# Shaping an antibody against an archaeal DUF1905 protein

The target is a small DUF1905 domain-containing protein from Archaeoglobus fulgidus.

Target sequence: MKIVKPGRIWYKRTKKGELIPEKLLVDLPRTLSGKYSSVHAEIVYHGGSLLREGTVWNEKTAEVYIPVSIAKEMPGDEVEAEIQANGGELKVRFVVR

The binder is an antibody Fv, with paired heavy-chain and light-chain variable domains.

Starting design: VH: QVQLQQPGTELVNPGASLKMSCKTSGYSFTDDYIHWVKQTPGQGLEWIGAIFLSNGKTSYSQKFKGKATLTTDTSSSTAYMQLSSLTSEDSAVYYCARSIFAVMRYWGQGTSVTVSS VL: QIVLTQSPSSLAVSVGEKVTLSCKSSQSLLDDDGTLNFLAWYQQKSGRSPKLLLHWGSLRNSGVPDRFTGSGSGTDFTLTISSVKAEDLAVYYCQQSYSDVDTFGGGTKLEIK

The predicted pose of the binder on its target:
């Protein structure tokens, strides 16, 4: 089963209040809530893609840290998340544009 | 592409005030500072302060509190720095720079300020 | 205020030599969760605006040649130029953005023999 939802960028703040991209997030549909603790994520951006292991926090939100090497290539905050679950595995493909 | 436009040269009298501009274009959607940096000829870079374009929040180096005042005009995407009570020690090149994700990625070409009699 | 100390203050090298420039901070620039060092490196050629080389300690800005590498964490940072070219003649500055007030190092002037 494949579900497409809006994702979002979570930012950390510097002491001056500047935003730095930190994580990609998507809220899981209720049918998947509480069933997973980890996620196999793919981050797709204009410079390429990469695979990362992420977590599910509060049983509801799949998240993956953005490597610092690609954070500079996050030109917008439009994130599409494609969620796939096949029993034991949760996969999310984050497309950032 | 983000660009910052500064006037090239300002000639001013001692004791006067000077307000210089830094006009930005090629907007990034992130909420960012415009930074101001002083460079005296033959010397290093000195950070003066920074201002958020969107809300006018400022941060200043202690050395420049009372000397420099940073403002913005969001309708024209322009940041300003005013220097007060000019002396010969204020003769320098003044750069503006826009940070993206906490990094000064884009720099203006600088305004050369000469304070003379 | 965080003080950045750059060394050497100047040096002269031949084309093709390896160059190592130091930047030492009076306090750690590693953020509280240990993921980012808030240190950047800039190159400034005579009569020009500074140009971003590296940010967050070691990440190369777009278009910066591979011969420029950054290393270090916390208080001790290094900029390495693996094989200097004539166009690398410049002053190199480090800069911290960890605190609510930014500071620059004093710079290292690189000359080509």
């Amino acid at each position: 089963m494949k579900i497409v939802k809006p994702g979002r960028i979570w930012y950390k703040r510097t002491k001056k209040g500047e935003l730095i991209p930190e994580k990609l997030l998507v809220d899981l549909p209720r049918t998947l809530s509480g069933k997973y603790s980890s996620v196999h994520a793919e981050i797709v951006y204009h410079g390429g893609s990469l695979l990362r292991e992420g977590t599910v926090w509060n049983e509801k939100t799949a998240e993956v840290y953005i490597p610092v090497s690609i954070a500079k290539e996050m030109p917008g905050d439009e994130v599409e998340a494609e969620i796939q679950a096949n029993g034991g595995e949760l996969k999310v493909r984050f497309v950032v544009r | 592409q983000v660009q910052l436009q500064q006037p090239g040269t300002e000639l001013v009298n001692p004791g006067a005030s000077l307000k210089m501009s830094c006009k930005t274009s090629g907007y990034s959607f992130t909420d960012d500072y415009i930074h101001w940096v002083k460079q005296t000829p033959g010397q290093g870079l000195e950070w003066i302060g920074a201002i958020f374009l969107s809300n006018g929040k400022t941060s200043y180096s202690q050395k420049f509190k009372g000397k420099a005042t940073l403002t913005t005009d969001t309708s024209s995407s322009t940041a300003y720095m005013q220097l007060s009570s000019l002396t010969s020690e204020d003769s320098a090149v003044y750069y503006c720079a826009r940070s993206i994700f906490a990094v000064m990625r884009y720099w203006g070409q600088g305004t050369s300020v000469t304070v003379s009699s | 205020q965080i003080v950045l100390t750059q060394s050497p203050s100047s040096l002269a090298v031949s084309v093709g030599e390896k160059v190592t420039l130091s930047c030492k901070s009076s306090q750690s620039l590693l953020d509280d969760d240990g993921t980012l060092n808030f240190l950047a490196w800039y190159q400034q050629k005579s009569g020009r605006s500074p140009k971003l080389l590296l940010h967050w300690g070691s990440l190369r800005n777009s278009g910066v040649p591979d011969r420029f590498t950054g290393s270090g964490s916390g208080t001790d940072f290094t900029l390495t130029i693996s094989s200097v070219k004539a166009e690398d003649l410049a002053v190199y500055y480090c800069q911290q953005s960890y605190s609510d007030v930014d500071t620059f190092g004093g710079g290292t002037k690189l000359e080509i023999k």

The target site spans two stretches: strands and a connecting loop from Tyr11 to Glu22, and a short helix with flanking loops from Val68 to Asp77.

All structures and binding effects here are computed predictions, not measurements. Numbering is sequential along each chain, and each round's swaps are made on the running best.

## Round 1

Q: The starting design has no reliable placement on the target. What does heavy-chain Ala102 to Arg, in CDR-H3, do?

A: It ranks worse and is dropped. The variant cannot be placed reliably either, so contacts offer no explanation.

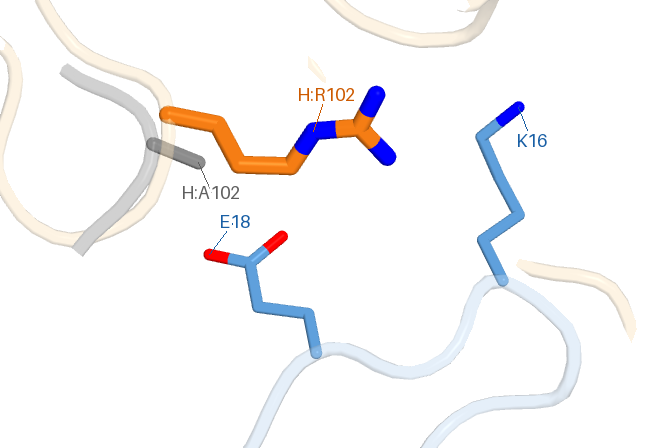
Heavy-chain Ala102 (gray) to Arg (orange), overlaid in the variant's pose near target Lys16 and Glu18 (blue). These views use one predicted model apiece and draw its polar contacts as dashes; the description keeps to bonds found in a majority of the models.

## Round 2

Q: Light-chain Asn61, in CDR-L2, likewise has no dependable contacts. How does Asn61 to Asp fare?

A: The calculation favors it, making it the running best. A definite pose emerges, with Asp61 just grazing target Ser69. Negative charge may suit this lysine-rich site, but so faint a contact explains little.

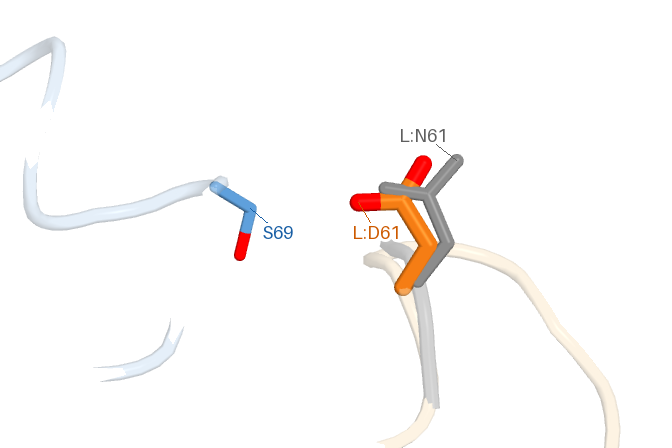
Light-chain Asn61 to Asp, overlaid in the new pose beside target Ser69.

## Round 3

Q: Heavy-chain Ser99 in CDR-H3 brushes target Glu18, and light-chain Leu59 in CDR-L2 rests on target Pro67. What about Ser99 to Arg with Leu59 to Lys?

A: The pair ranks far worse and is discarded. The pose becomes uncertain, perhaps because long, positive side chains fit poorly near the target's lysines.

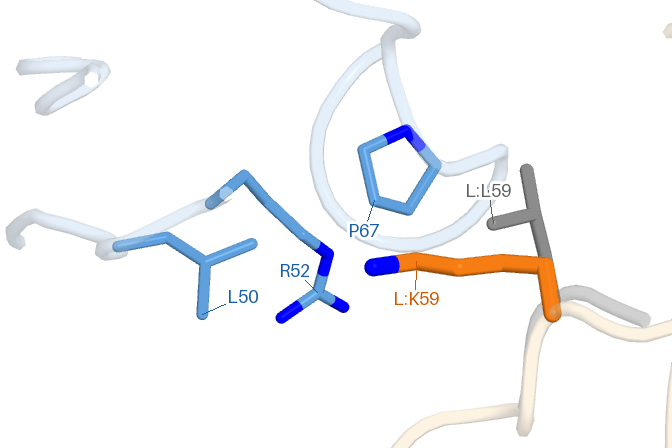
Light-chain Leu59 to Lys, overlaid on the earlier pose near target Leu50, Arg52 and Pro67.

## Round 4

Q: In CDR-H3, heavy-chain Ile100 lies against target Lys72, and heavy-chain Phe101 against target Ile20, Pro21, Ala71 and Lys72. What follows from Ile100 to Met plus Phe101 to Asp?

A: Binding is less likely, by the model, and neither swap stays. No clear pose survives. Putting a small charged group where a ring covers mostly nonpolar surface is a plausible cause, though the swaps are not separated.

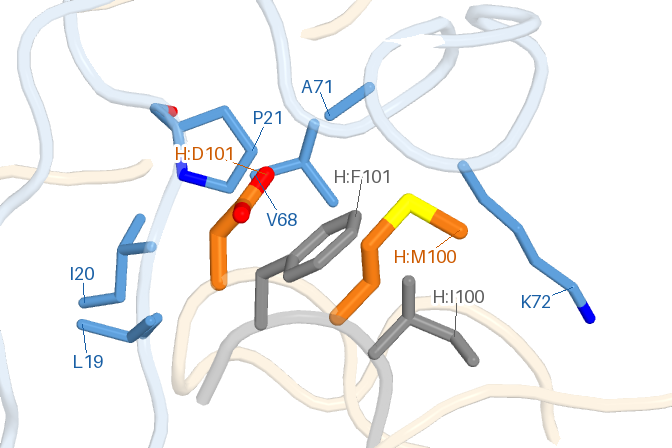
Heavy-chain Ile100 to Met and Phe101 to Asp, with target Ile20, Pro21, Ala71 and Lys72.

## Round 5

Q: Heavy-chain Phe101 covers that same patch, light-chain Asp61 grazes target Ser69, and light-chain Tyr98 in CDR-L3 leans on target Lys15. How do Phe101 to Trp, Asp61 to His and Tyr98 to Asn fare together?

A: The calculation disfavors them, so the running best stands. Placement is again unreliable. The larger ring, the lost negative charge or the shorter side chain at 98 could each contribute.

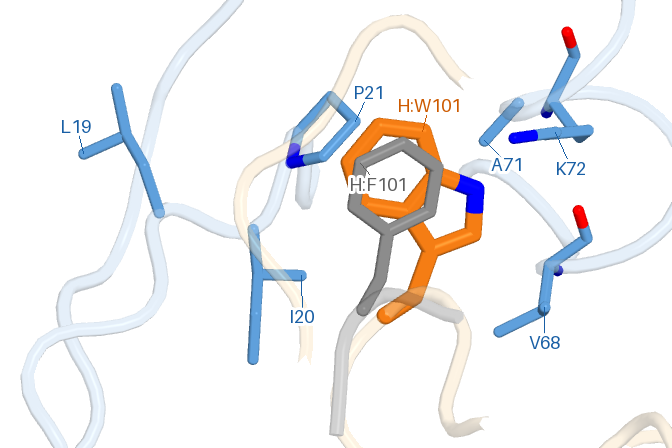
Heavy-chain Phe101 to Trp, overlaid on the earlier pose near target Ile20, Pro21 and Lys72.

## Round 6

Q: Heavy-chain Tyr33 in CDR-H1 contacts target Lys16 and Glu18, hydrogen-bonding to the Lys16 backbone. Light-chain framework His55 contacts target Pro67 and Val68, hydrogen-bonding to the Val68 backbone. What about Tyr33 to Ala with His55 to Asp?

A: The modelled interface improves, and both swaps carry forward. The pose shifts: Ala33 only skims target Glu18, while Asp55 forms a salt bridge with target Lys72. Heavy-chain His35 gains a hydrogen bond to Glu18, and heavy-chain Phe29 reaches target Gly76 and Asp77. CDR-H3 gives up packing against target Ile20 and Val68 and a backbone hydrogen bond to Glu18. The gain may come from this overall reseating.

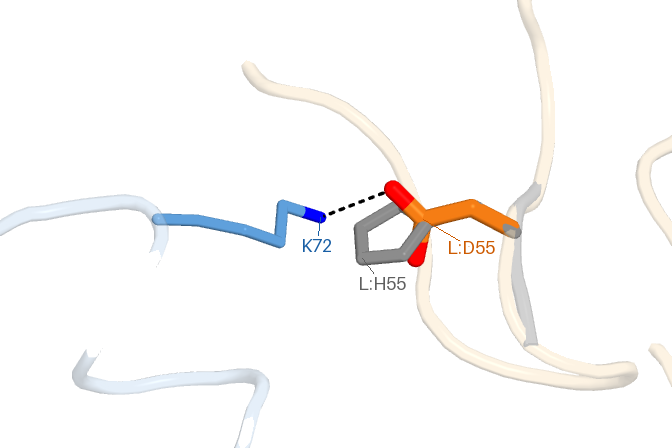
Light-chain His55 to Asp, overlaid in the new pose beside target Lys72.

## Round 7

Q: Light-chain Leu36, in CDR-L1, sits against target Val68. What does Leu36 to Ile do?

A: It ranks about the same and is not kept. Ile36 adds target Ile20 and light-chain Trp56 reaches target Ala71, but heavy-chain contacts with target Asp77 and Ala71 disappear, possibly an even trade.

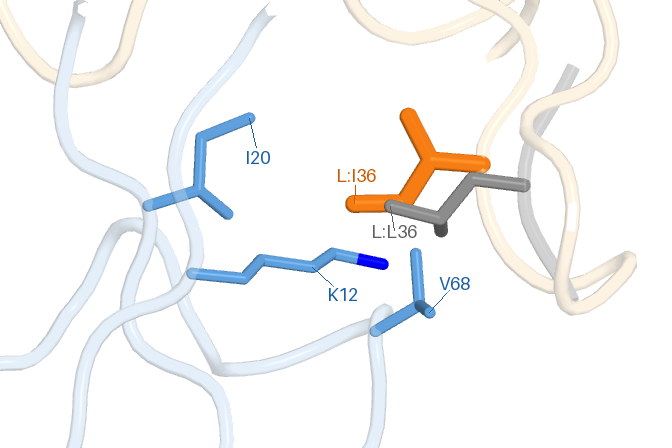
Light-chain Leu36 to Ile, with target Lys12, Ile20 and Val68.

## Round 8

Q: Light-chain Tyr98 now lies along target Lys15 and hydrogen-bonds to it. How does Tyr98 to Gln compare?

A: The calculation has no clear preference, so Tyr stays. Gln98 makes only glancing contact with Lys15, suggesting that the tyrosine's interactions add little.

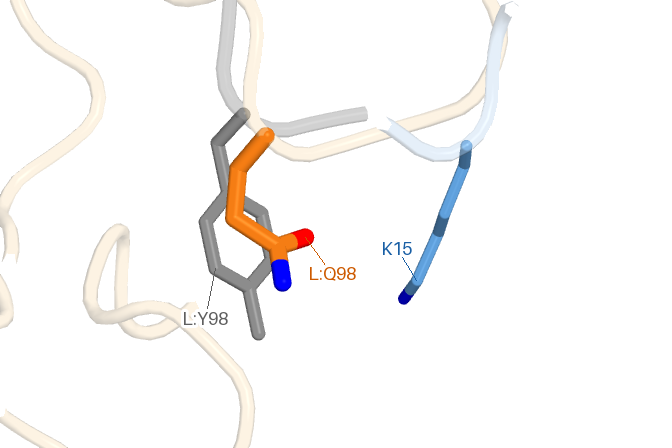
Light-chain Tyr98 to Gln, beside target Lys15.

## Round 9

Q: In the current pose, heavy-chain Ile100 has no consistent target contact. What about Ile100 to Phe?

A: The ranking hardly moves, and Ile remains. The ring finds no lasting partner either, which probably explains the tie, although light-chain Phe38 loses its packing against target Thr14.

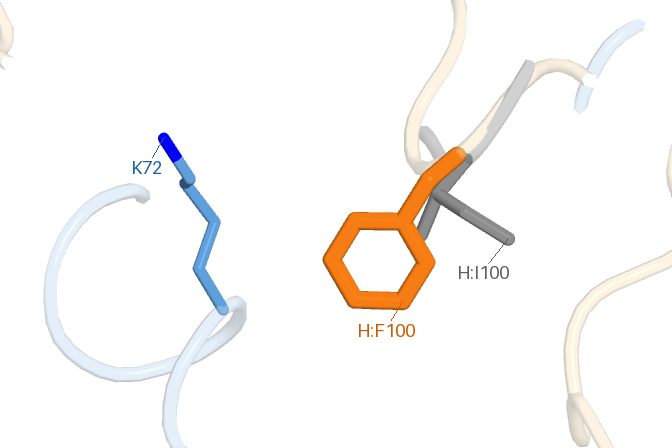
Heavy-chain Ile100 to Phe, with target Lys72.

## Round 10

Q: Heavy-chain Ser59 in CDR-H2 touches target Lys16, and heavy-chain Ser99 hydrogen-bonds to target Glu18. What comes of Ser59 to Glu with Ser99 to Asp?

A: The modelled interface deteriorates, so both serines stay. Glu59 touches Lys16 without a salt bridge, while Asp99 presses its negative charge against Glu18. Trading a hydrogen bond for repulsion is the likely cost.

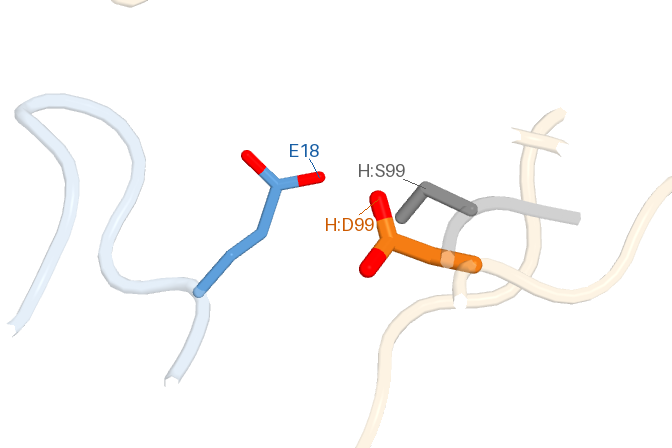
Heavy-chain Ser99 to Asp, beside target Glu18.

## Round 11

Q: In CDR-L3, light-chain Ser99 skims target Lys15 and Lys16, and light-chain Val101 skims Lys16. How do Ser99 to Pro and Val101 to Ile fare?

A: They are strongly disfavored by the calculation and dropped. The Pro99 backbone hydrogen-bonds to Lys16, while Ile101 has no persistent contact. That hardly explains so large a fall, though proline's rigidity may strain the loop.

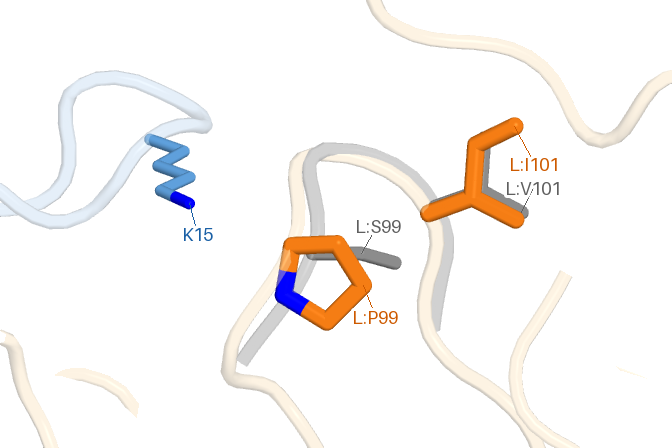
Light-chain Ser99 to Pro and Val101 to Ile, with target Lys15.

## Round 12

Q: Heavy-chain Phe101 covers target Pro21, Ala71 and Lys72, and light-chain Leu36 meets target Val68. What about Phe101 to Tyr with Leu36 to Ile?

A: Binding is about equally likely, by the model, and the running best holds. Tyr101 contacts target Pro21, Lys72 and Met74, hydrogen-bonding to the Met74 backbone, and Ile36 adds target Ile20. Light-chain Asp100 loses its packing against target Lys15, perhaps offsetting these gains.

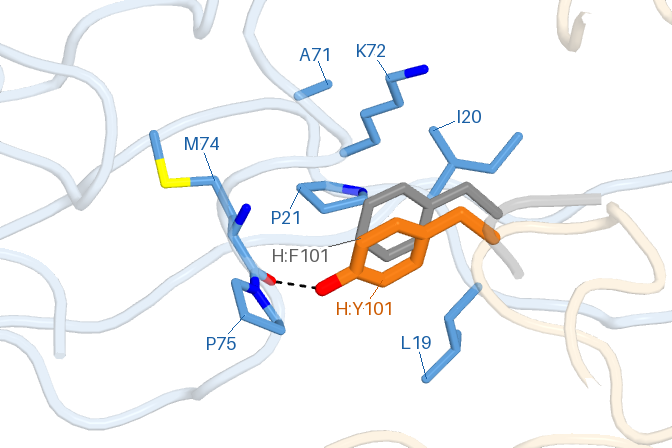
Heavy-chain Phe101 to Tyr, with target Pro21, Ala71, Lys72 and Met74.

## Round 13

Q: Heavy-chain Phe101 sits as before, and light-chain Asp55 is salt-bridged to target Lys72. What if Phe101 to Tyr accompanies Asp55 to Tyr?

A: The variant ranks about level and is set aside. Tyr101 again bonds to the target's Met74 backbone, and Tyr55 lies against Lys72. These may balance the loss of the salt bridge and of heavy-chain His35's hydrogen bond to target Glu18.

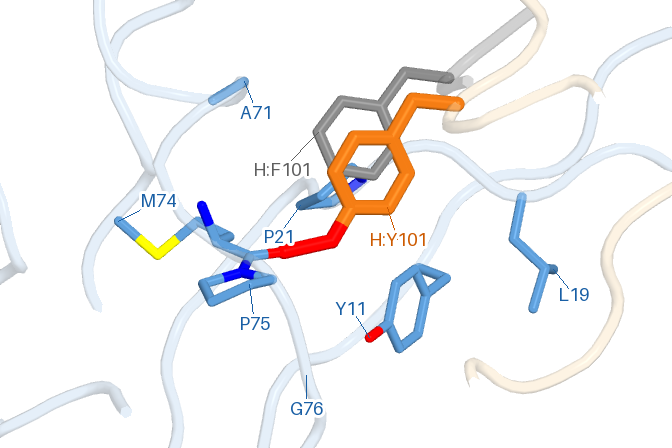
Heavy-chain Phe101 to Tyr, with target Tyr11, Pro21 and Met74.

## Round 14

Q: Light-chain Phe38 in CDR-L1 rests on target Thr14 and Ile20, light-chain Asp55 pairs with target Lys72, and light-chain Tyr98 bonds to target Lys15. What do Phe38 to Leu, Asp55 to His and Tyr98 to Gln do?

A: Together they rank better and enter the running best. Leu38 and Gln98 only brush the old partners, and the restored His55 rests against Lys72. Elsewhere, light-chain Asp32 gains a salt bridge with Lys15, and light-chain Leu36 and Trp56 reach target Ile20 and Ala71, respectively. Heavy-chain contacts with target Ala71, Gly76 and Asp77 fade. Smaller side chains at 38 and 98 may let the light-chain loops settle closer, but no single swap can take the credit.

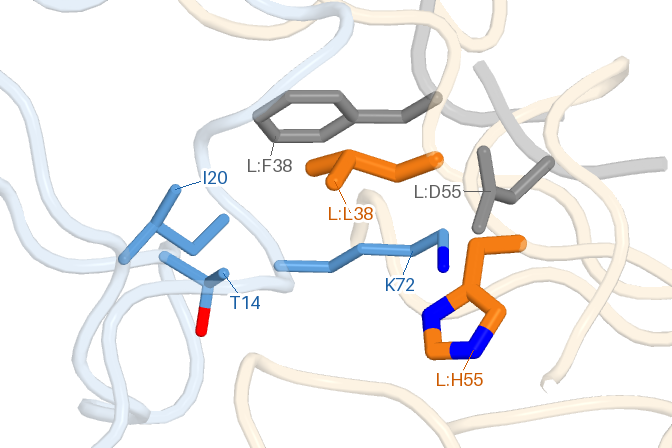
Light-chain Phe38 to Leu and Asp55 to His, with target Thr14, Ile20 and Lys72.

## Round 15

Q: Heavy-chain His35 in CDR-H1 grazes target Lys16 and Glu18, light-chain Leu36 covers target Ile20 and Val68, and light-chain Asp100 in CDR-L3 grazes target Lys15 and Lys16. How about His35 to Arg, Leu36 to Tyr and Asp100 to Glu?

A: The set ranks worse and is rejected. Arg35 forms a salt bridge with Glu18 but sits close to positive Lys16. Tyr36 and Glu100 both add packing and hydrogen bonding, while heavy-chain Ser59 leaves Lys16 and light-chain Thr35 loses its hydrogen bond to target Lys12. Repulsion and crowding may outweigh the new contacts.

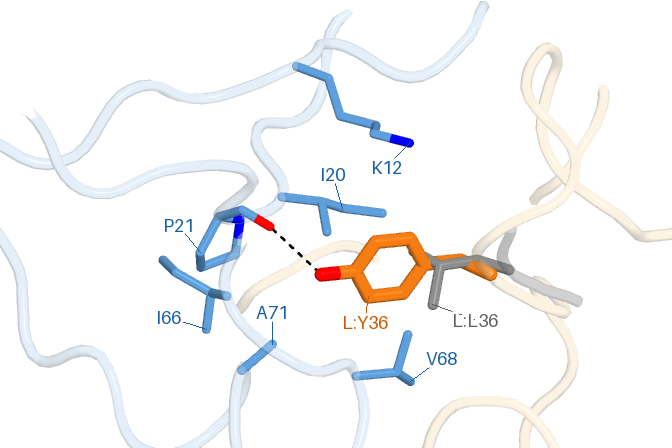
Light-chain Leu36 to Tyr, with target Lys12, Ile20, Pro21, Val68 and Ala71.

## Round 16

Q: Light-chain Leu38 only brushes target Thr14 and Ile20. What does Leu38 to Gln do?

A: The modelled interface deteriorates sharply, so Leu stays. Gln38 makes the same faint contacts, but light-chain Trp56 loses its packing against target Lys72. Since Phe and Leu both serve at 38, a nonpolar side chain may be needed to support its neighbors.

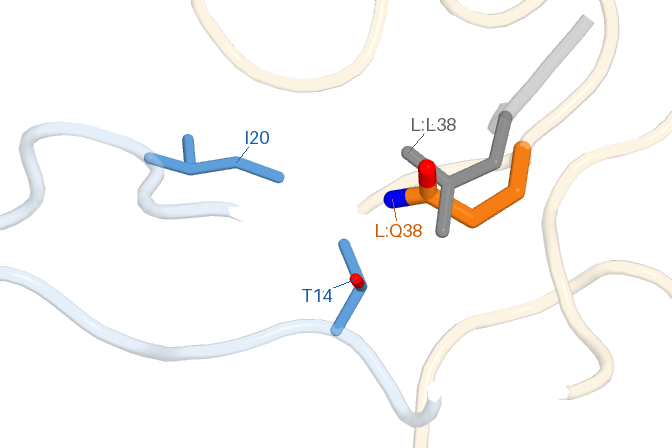
Light-chain Leu38 to Gln, with target Thr14 and Ile20.

## Round 17

Q: Heavy-chain Phe101 now touches target Pro21 and Lys72, and light-chain Leu36 touches target Ile20 and Val68. How do Phe101 to Tyr and Leu36 to Ile fare here?

A: The calculation favors the pair, and both are kept. Tyr101 adds target Tyr11 and Met74, with a hydrogen bond to the Met74 backbone, while Ile36 retains only Val68. Light-chain Leu38 settles onto target Thr14, as heavy-chain Ala102 leaves Ile20 and light-chain Leu59 leaves Val68. The same pair ties in round 12, so its benefit apparently depends on the round 14 swaps.

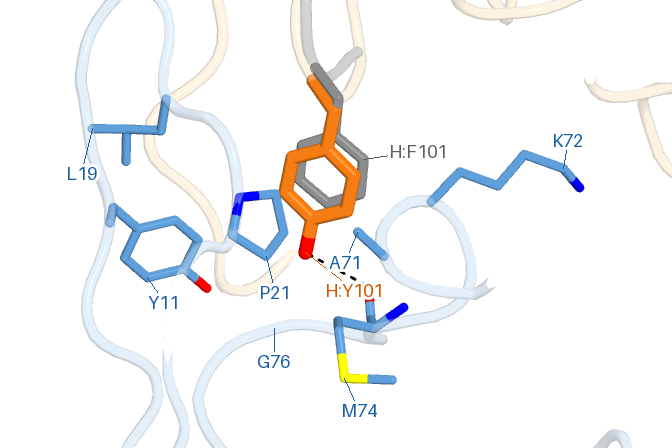
Heavy-chain Phe101 to Tyr, with target Tyr11, Pro21, Lys72 and Met74.

## What the target wants

The round 17 design is the overall best, ranking far better than the start, with a confidently predicted interface. It carries heavy-chain Ala33 and Tyr101, and light-chain Ile36, Leu38, Asp61 and Gln98.

Final design: VH: QVQLQQPGTELVNPGASLKMSCKTSGYSFTDDAIHWVKQTPGQGLEWIGAIFLSNGKTSYSQKFKGKATLTTDTSSSTAYMQLSSLTSEDSAVYYCARSIYAVMRYWGQGTSVTVSS VL: QIVLTQSPSSLAVSVGEKVTLSCKSSQSLLDDDGTINLLAWYQQKSGRSPKLLLHWGSLRDSGVPDRFTGSGSGTDFTLTISSVKAEDLAVYYCQQSQSDVDTFGGGTKLEIK

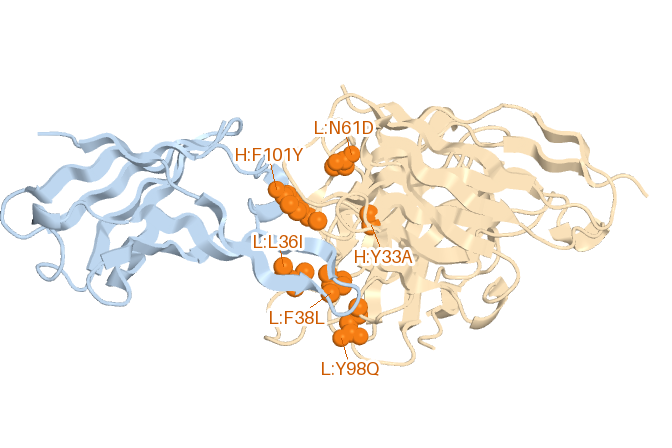
The final complex, with the target pale blue, the binder pale orange and side chains that differ from the start as orange spheres.

The predictions favor acidic partners for the target's lysines: light-chain Asp31 and Asp33 for Lys12, light-chain Asp32 for Lys15, and light-chain Asp102 for Lys16. Heavy-chain Trp47 and Phe52 also flank Lys16. Nearby target Glu18 is served by hydrogen bonds from heavy-chain His35 and Ser99.

Around the target's helix, they favor aromatic rings. Light-chain Trp56 covers target Ile20, Val68, Ala71 and Lys72, while heavy-chain Tyr101 offers a ring to target Pro21 and a hydroxyl to the Met74 backbone. Medium-sized nonpolar side chains suit light-chain positions 36 and 38.

The clearest thing to avoid is polar Gln at light-chain 38. Mostly on the evidence of combined swaps, the predictions also discourage Arg at heavy-chain 35, 99 or 102, Asp at heavy-chain 99 or 101, and Pro at light-chain 99. With target Lys16 and Glu18 so close together, a charge that attracts one risks repelling the other.